# Shaping a minibinder against ribosomal protein uL15

The target is large ribosomal subunit protein uL15 from Gammaproteobacteria, possibly just one domain of it: AGGTIAAGFDGVEQPLHRRLPKFGFVSLKAMDRAEVRLSELAKVEGDIVTVQTLKDANVINVNVQRVKIMLSGEVTRAVTIGKGIGATKGARSAIEAAGGKFEE

The starting design is a 68-residue minibinder: DNDPEHEAEILRMIAIYVRNMRKALRNGDRAAYYRIRRTAMKYFRDEGVAPRLVRRGVRLFDEVLAAN

Predicted complex (target, then binder):
């Protein structure tokens, strides 16, 4: 096929005969956005969830600037969601039902 | 609509509301119980939840209140 330039790296990866690309995903650019599951909020120390506390907990990459919380898993305690963090409608409702709140 | 994954999500939300309502009532916080109930009813309206699921949720909410 035309454009076979990338095939050259095959020789370096001989232990893996599969030649499966490293999943030819063009590396997603270092995304400044991340989706965070409700269950991952448990990894944050303390009750304050911000982009920084999520980074400190290794939930999101250091390059992330925007976070959206997804309804996946469960939230087990009241947490305060810092300014600038979004959520799906279900995730917001679940956080509020647990006694949490969103700062604006 | 009638997506099974959507229905499963709604049932999970009902369980979440019930758990937190029980916690509120165990703490003597009736106001929190009613705030959670309003939160749930708003969510049901916003998501267009099927009436049968709304009734199921409301029945469970009523049962939680009656037990305390």
């Amino acid at each position: 096929a035309g454009g076979t330039i990338a095939a050259g790296f095959d020789g370096v990866e001989q232990p893996l005969h599969r030649r499966l690309p490293k999943f030819g995903f063009v590396s997603l650019k270092a995304m400044d956005r991340a989706e965070v599951r409700l269950s991952e909020l448990a990894k944050v120390e303390g009750d304050i969830v911000t982009v920084q506390t999520l980074k400190d907990a290794n939930v999101i990459n250091v390059n992330v600037q925007r976070v959206k919380i997804m309804l996946s898993g469960e939230v087990t305690r009241a947490v305060t969601i810092g300014k600038g963090i979004g959520a799906t409608k279900g995730a917001r409702s679940a956080i509020e039902a647990a006694g949490g709140k969103f700062e604006e | 609509d009638n997506d099974p994954e959507h229905e499963a999500e709604i049932l999970r939300m009902i369980a979440i509301y019930v758990r937190n309502m029980r916690k509120a009532l165990r703490n003597g916080d009736r106001a929190a119980y009613y705030r959670i109930r309003r939160t749930a009813m708003k969510y049901f309206r916003d998501e267009g939840v099927a009436p049968r699921l709304v009734r199921r949720g409301v029945r469970l909410f009523d049962e939680v209140l009656a037990a305390n």

The target site combines helical residues (K89, G90, R92, S93, A94, E96, A97, A98) with loop residues (L71, S72, G73, E74, T76, G99). The binder's first two helices face it. Below, residues numbered 71 or higher belong to the target, and all others to the binder.

All structures and binding effects here are computed, and none has been measured. Each step alters the current lead, initially the starting design, and is compared with it.

## Step 1

Q: In helix 1, M13 nestles against L71, G90, S93 and A94, while R19 forms a salt bridge with E74. What do M13Y and R19F do?

A: The pair is predicted to diminish binding, and the model cannot place the variant reliably. Tyrosine may be too rigid for methionine's niche, and phenylalanine cannot pair with E74's charge.

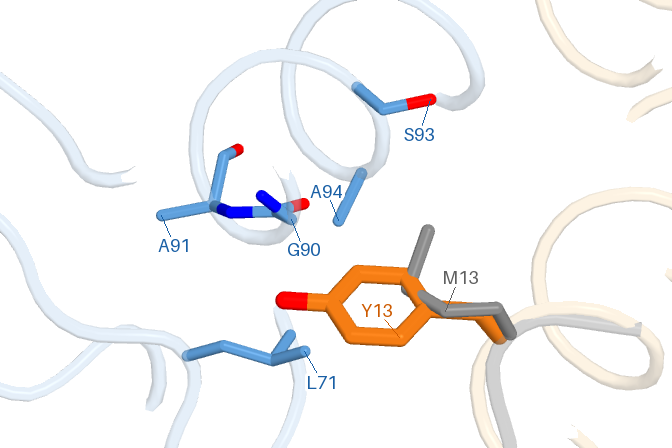
M13Y overlaid on the earlier pose near L71, G90, S93 and A94, with the old side chain gray, the new one orange and target residues blue. Throughout, dashed lines are the polar contacts of just the one model drawn; the text counts only contacts that most of the models share.

## Step 2

Q: In helix 2, T39 grazes S93 and E96, and Y43 lies against K89 and G90. How does T39E with Y43F fare?

A: The modelled interface deteriorates, leaving no dependable pose. Glutamate may be repelled by E96, though the loss of tyrosine's hydroxyl could also matter.

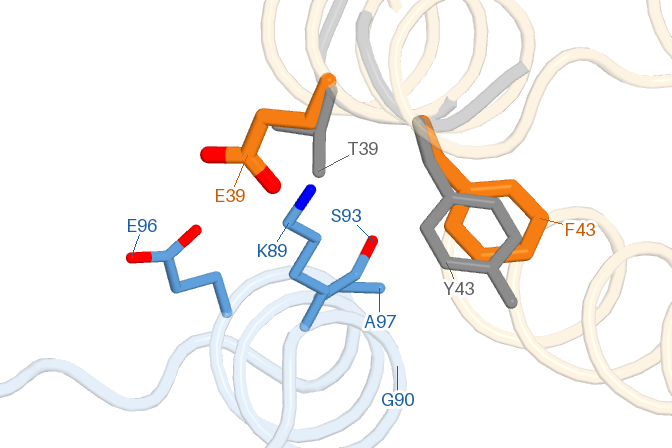
Y43F and T39E overlaid on the earlier pose near K89, G90, S93, E96 and A97.

## Step 3

Q: E9, in helix 1, rests on L71, and Y43 on K89 and G90. What follows from E9D and Y43D?

A: They are predicted to diminish binding, and the placement becomes uncertain. Both side chains shorten, which probably costs contact surface that any attraction to K89 cannot replace.

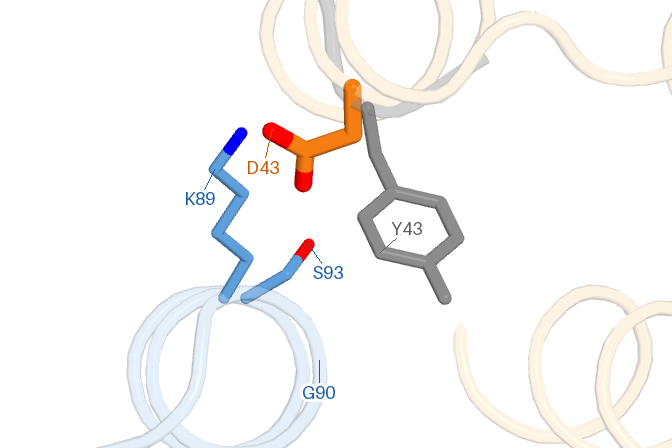
Y43D overlaid on the earlier pose near K89, G90 and S93.

## Step 4

Q: N20, in helix 1, touches A97 and A98, while E47, in helix 2, only brushes K89. What happens with N20E and E47S?

A: The modelled interface improves greatly, and this variant becomes the current lead. Both new residues keep their predecessors' contacts, so local packing does not explain the gain. Elsewhere, R12, previously hydrogen-bonded to the backbone of L71, now bonds to that of G73, and the backbone of D46 gains a hydrogen bond to K89. The binder may sit better overall, but neither substitution can be credited alone.

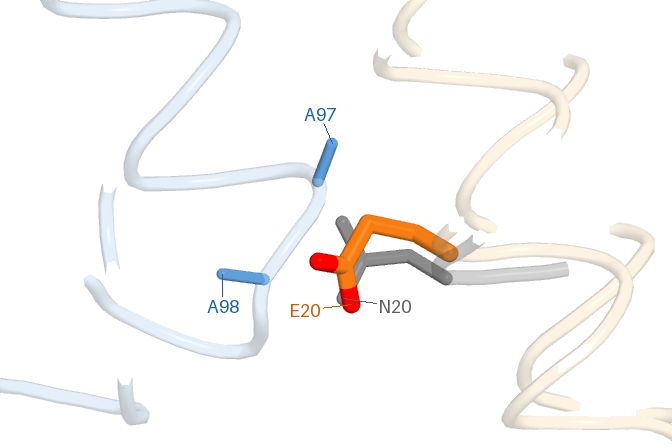
N20E beside A97 and A98.

## Step 5

Q: In helix 1, R12 hydrogen-bonds to the G73 backbone and I16 rests on A94. What is the effect of R12Q and I16W?

A: A large drop in binding is predicted, with no trustworthy pose. Glutamine may fall short of the loop, and tryptophan may crowd A94.

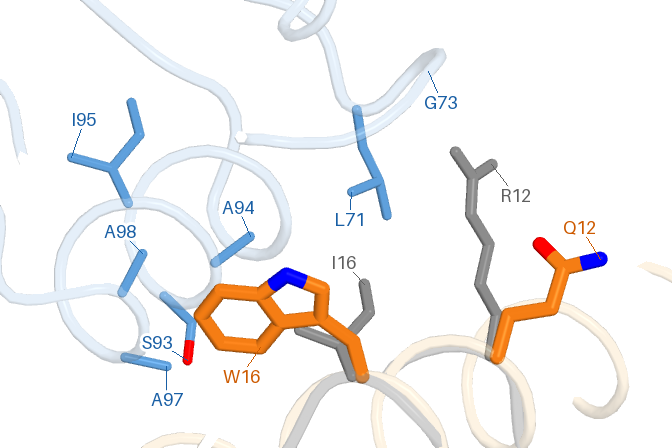
R12Q and I16W overlaid on the earlier pose near L71, G73, A94 and their neighbours.

## Step 6

Q: In the current lead, T39 touches S93, and Y43 covers K89, G90 and S93. What about T39H with Y43T?

A: The modelled interface deteriorates sharply, and the binder's position is unresolved. Glycine leaves the target backbone exposed, a surface that a flat ring plausibly covers better than threonine. Histidine may also fit poorly beside S93.

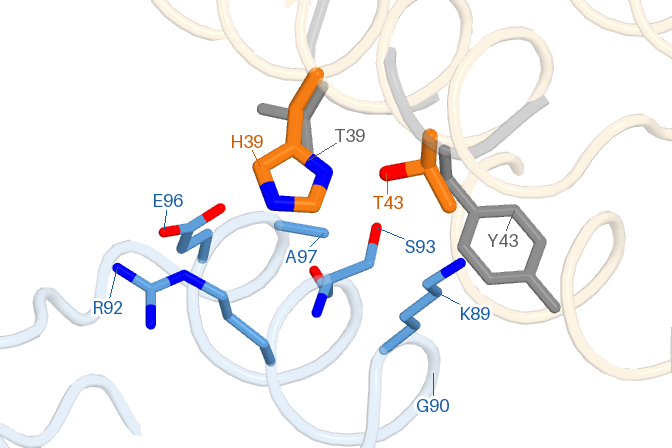
Y43T and T39H overlaid on the earlier pose near K89, G90, S93 and E96.

## Step 7

Q: R12 bonds to G73, I16 meets A94, Y43 spans K89, G90 and S93, and S47 skims K89. How do R12M, I16N, Y43T and S47W perform together?

A: They are predicted to diminish binding greatly, and no reliable complex emerges. Methionine cannot donate arginine's hydrogen bond, asparagine puts a polar group against alanine, and helix 2 is changed too, so the cause cannot be isolated.

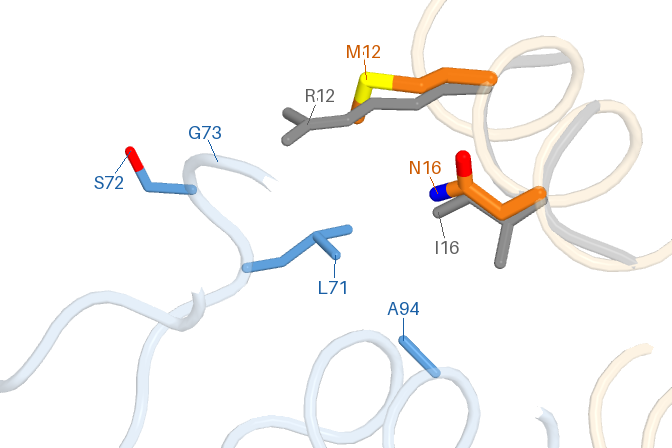
R12M and I16N overlaid on the earlier pose near L71, S72, G73 and A94.

## Step 8

Q: Y17, in helix 1, hydrogen-bonds to S93 and touches A97. In helix 2, R35 bonds to the E96 backbone, I36 contacts A97, and Y43 covers K89, G90 and S93. What comes of Y17F, R35H, I36L and Y43E?

A: The modelled interface deteriorates severely, without a settled pose. Exchanging the ring at 43 for a charged side chain is one suspect among several.

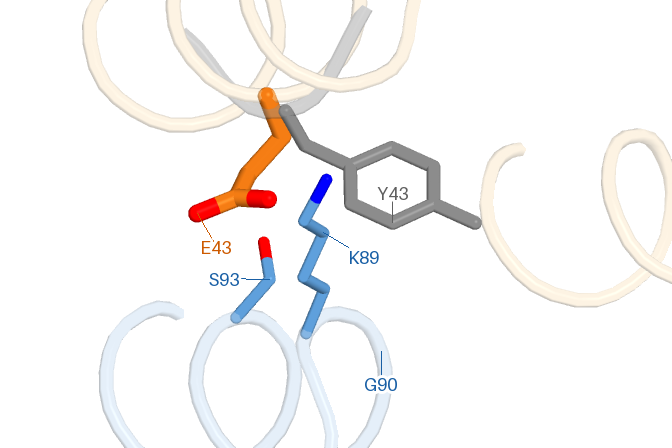
Y43E overlaid on the earlier pose near K89, G90 and S93.

## Step 9

Q: R12 and R35 bond to the backbones of G73 and E96, R19 pairs with E74, and I16 touches A94. What results from R12A, I16L, R19Q and R35Q?

A: The set is predicted to diminish binding steeply, and the docking is unreliable. Removing these arginines probably sacrifices polar links on both sides of the site, while leucine changes the shape presented to A94.

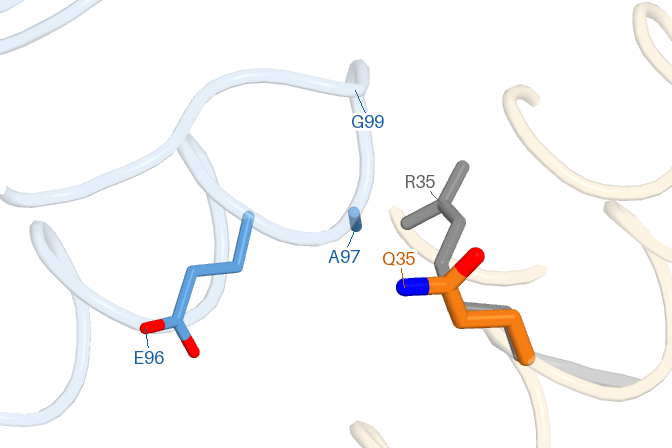
R35Q overlaid on the earlier pose near E96, A97 and G99.

## Step 10

Q: R12 bonds to the G73 backbone, and E20 lies against A97 and A98. How does R12K with E20N compare?

A: Predicted binding is essentially unchanged, so the current lead stays. K12 leans on L71 instead of bonding to G73, N20 touches only A97, and T39 loses S93. Meanwhile K23, in helix 1, gains a hydrogen bond to the T76 backbone, which may offset these losses.

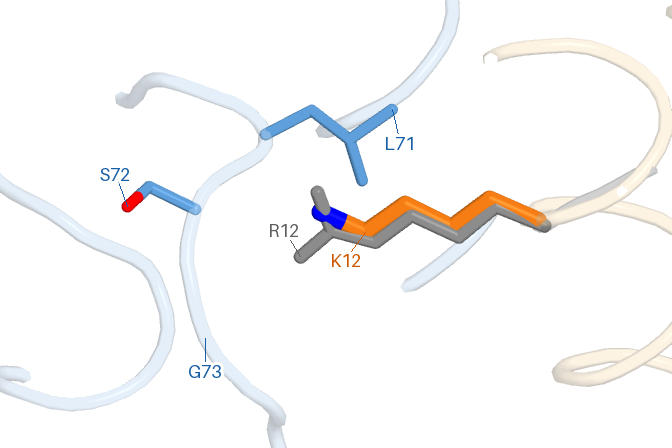
R12K beside L71, S72 and G73.

## Step 11

Q: Y17 bonds to S93 and touches A97, E20 meets A97 and A98, and T39 rests on S93. K42, in helix 2, has no lasting target contact. What do Y17F, E20N, T39V and K42R achieve?

A: Together they are predicted to boost binding, and all are carried into the current lead. F17 lies against S93 and A97 without the hydrogen bond, V39 contacts S93 and E96, and R42 forms a salt bridge with E96. N20 keeps A97, and K23 again bonds to T76.

Nonpolar cover over the target helix, with a charge pair beside it, is a plausible explanation, though the shares are unknown. Y17F also appeared in step 8, so the fate of a group says little about each member.

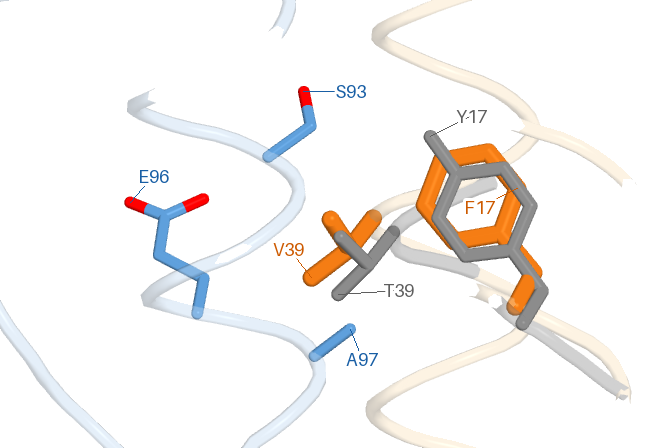
Y17F and T39V beside S93, E96 and A97.

## Step 12

Q: R12 bonds to G73, and V39 sits against S93 and E96. Where do R12I and V39Y take the design?

A: The modelled interface deteriorates greatly, and no pose is convincing. Isoleucine's side chain cannot hydrogen-bond to the loop, and tyrosine may be too bulky for valine's space.

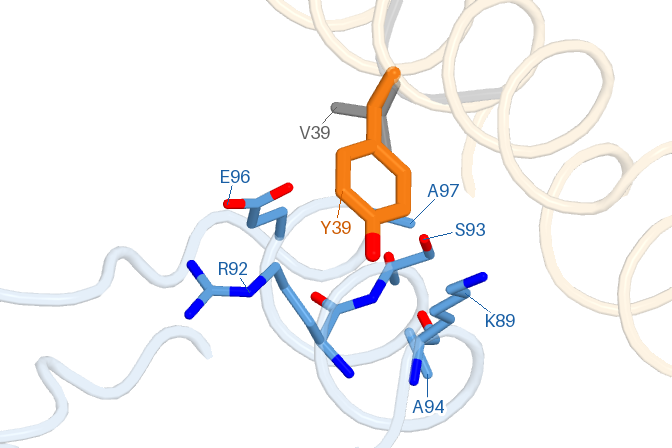
V39Y overlaid on the earlier pose near S93, E96 and their neighbours.

## Step 13

Q: E9 touches L71, F17 covers S93 and A97, R35 bonds to E96, and Y43 spans K89, G90 and S93. What is expected of E9W, F17N, R35K and Y43E?

A: They are predicted to diminish binding markedly, leaving the placement in doubt. Losing both aromatic rings over the target helix is a likely contributor, although the changes at 9 and 35 may add to it.

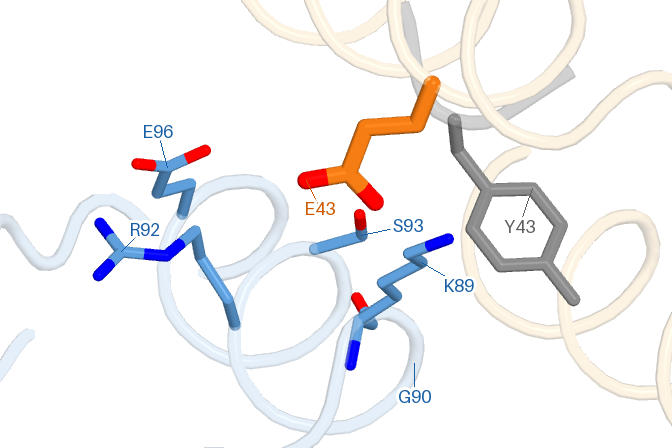
Y43E overlaid on the earlier pose near K89, G90, R92, S93 and E96.

## Step 14

Q: R12 bonds to G73, F17 contacts S93 and A97, and V39 contacts S93 and E96. N27, in helix 1, makes no regular target contact. How do R12M, F17L, N27Q and V39I fare?

A: The modelled interface deteriorates substantially, though a pose survives. M12 rests on L71 without the hydrogen bond, L17 merely grazes A97, and I16 loses A94. I39 keeps valine's contacts and Q27 stays uninvolved, so the loosening of helix 1 seems the likelier cause.

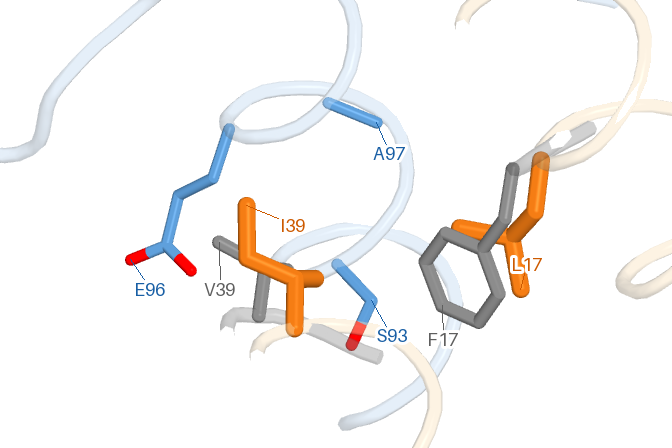
V39I and F17L beside S93, E96 and A97.

## Step 15

Q: M13 fits among L71, G90, S93 and A94, and R42 pairs with E96. What happens with M13I and R42M?

A: A large loss of binding is predicted, with no credible pose. Methionine at 42 cannot form the salt bridge. At 13, branched isoleucine, like tyrosine earlier, may be unable to follow the contour that flexible methionine fills.

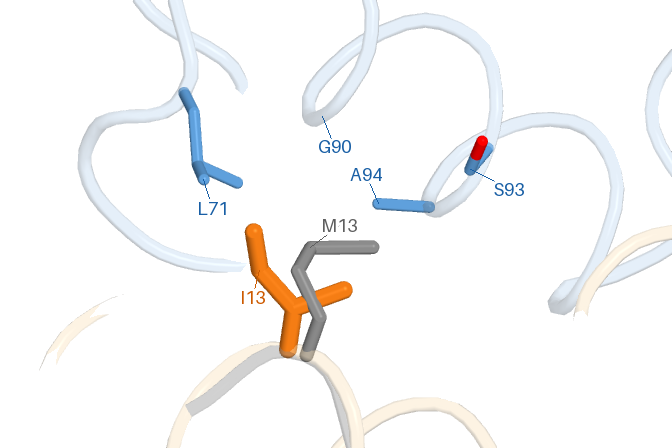
M13I overlaid on the earlier pose near L71, G90, S93 and A94.

## Step 16

Q: N20 touches A97, and R35 bonds to the E96 backbone. What do N20Y and R35H bring?

A: The pair is predicted to diminish binding. Y20 hydrogen-bonds to the V75 backbone and contacts A97 and A98, H35 keeps the bond to E96, and V39 gains A97. However, I16 loses A94 and K23 loses T76. The larger ring may displace helix 1, so that the new contacts cost more than they return.

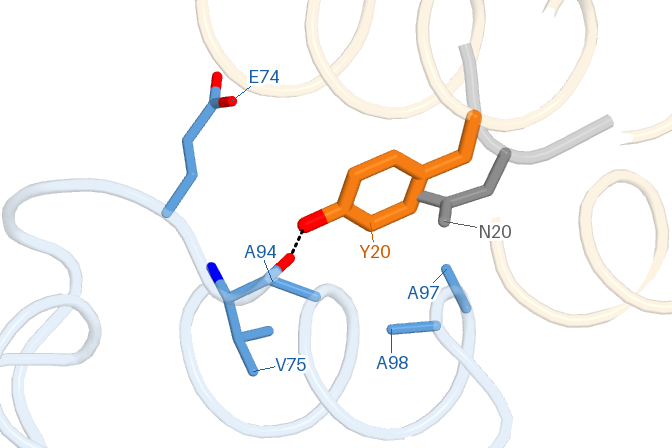
N20Y beside E74, V75, A94, A97 and A98.

## Step 17

Q: F17 covers S93 and A97, K23 bonds to T76, I36 touches A97, and Y43 spans K89, G90 and S93. What follows from F17Y, K23E, I36V and Y43R?

A: The modelled interface deteriorates drastically, and the binder has no clear position. Glutamate cannot donate lysine's hydrogen bond, valine offers less surface, and arginine may be repelled by K89. Tyrosine at 17 was accommodated in earlier leads, making it a weaker suspect.

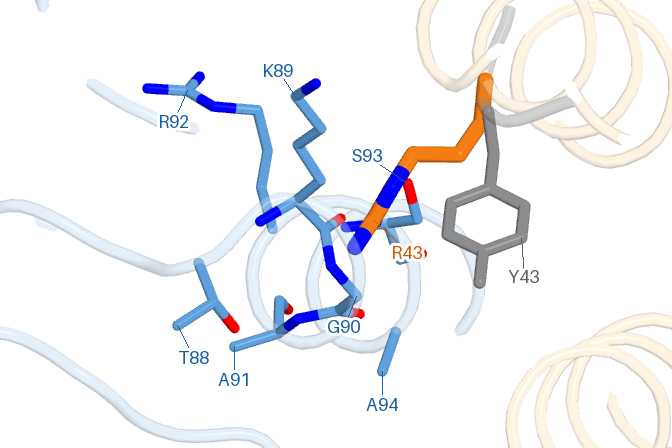
Y43R overlaid on the earlier pose near K89, G90, R92 and S93.

## Step 18

Q: R12 bonds to the G73 backbone, and F17 lies on S93 and A97. How does R12N with F17W perform?

A: These substitutions are predicted to diminish binding greatly, and the pose is indeterminate. Asparagine is probably too short to reach the loop, and tryptophan may overfill the space at 17.

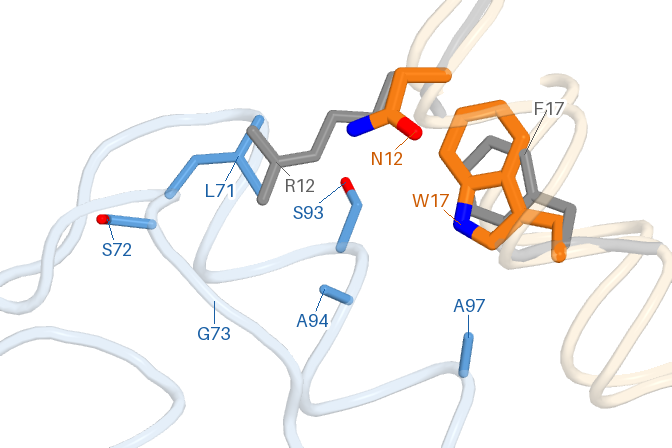
F17W and R12N overlaid on the earlier pose near L71, G73, S93 and A97.

## The resulting design

The best design overall comes from step 11: DNDPEHEAEILRMIAIFVRNMRKALRNGDRAAYYRIRRVAMRYFRDSGVAPRLVRRGVRLFDEVLAAN

It differs from the start by Y17F, T39V, K42R and E47S, with position 20 back at asparagine. It is predicted to bind far better than the start, and its interface is modelled with confidence.

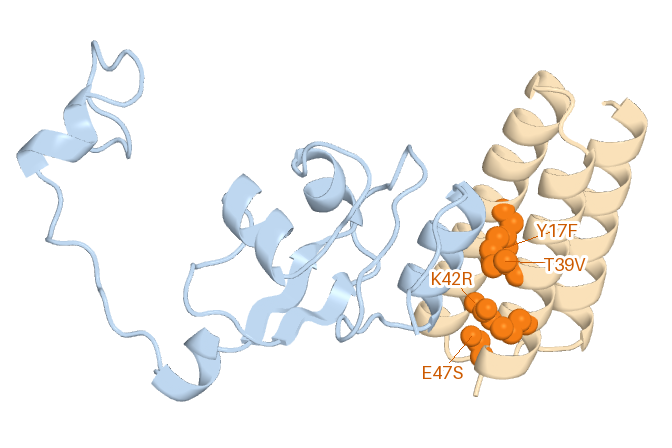
The whole final complex, with the target pale blue, the binder pale orange and side chains that differ from the start as orange spheres.

## What this target wants from a binder

Every step combines substitutions, so preferences at single positions are inferences.

The predictions favor closely fitted, largely nonpolar cover over the small target residues G90, S93, A94 and A97. Helix 1 supplies flexible M13, branched I16 and aromatic F17, with tyrosine also accommodated at 17. Helix 2 supplies I36, compact V39 and the ring of Y43. Every variant replacing M13 or Y43 loses its pose, even the one with phenylalanine at 43.

Around this core, the predictions favor long, positively charged side chains: R12, K23 and R35 for the backbones of G73, T76 and E96, and R42 for a salt bridge with E96. Lysine appears tolerable at 12. At the edges, E9 rests on L71, asparagine or glutamate at 20 meets A97, and the backbone of D46 bonds to K89, with serine at neighbouring 47.

The predictions argue against uncharged residues at 12, added bulk at 16, 17, 20 or 39, and small or charged replacements for the aromatic rings. An acidic residue at 39, beside E96, also looks unfavorable, as does any new contact that pulls I16 away from A94.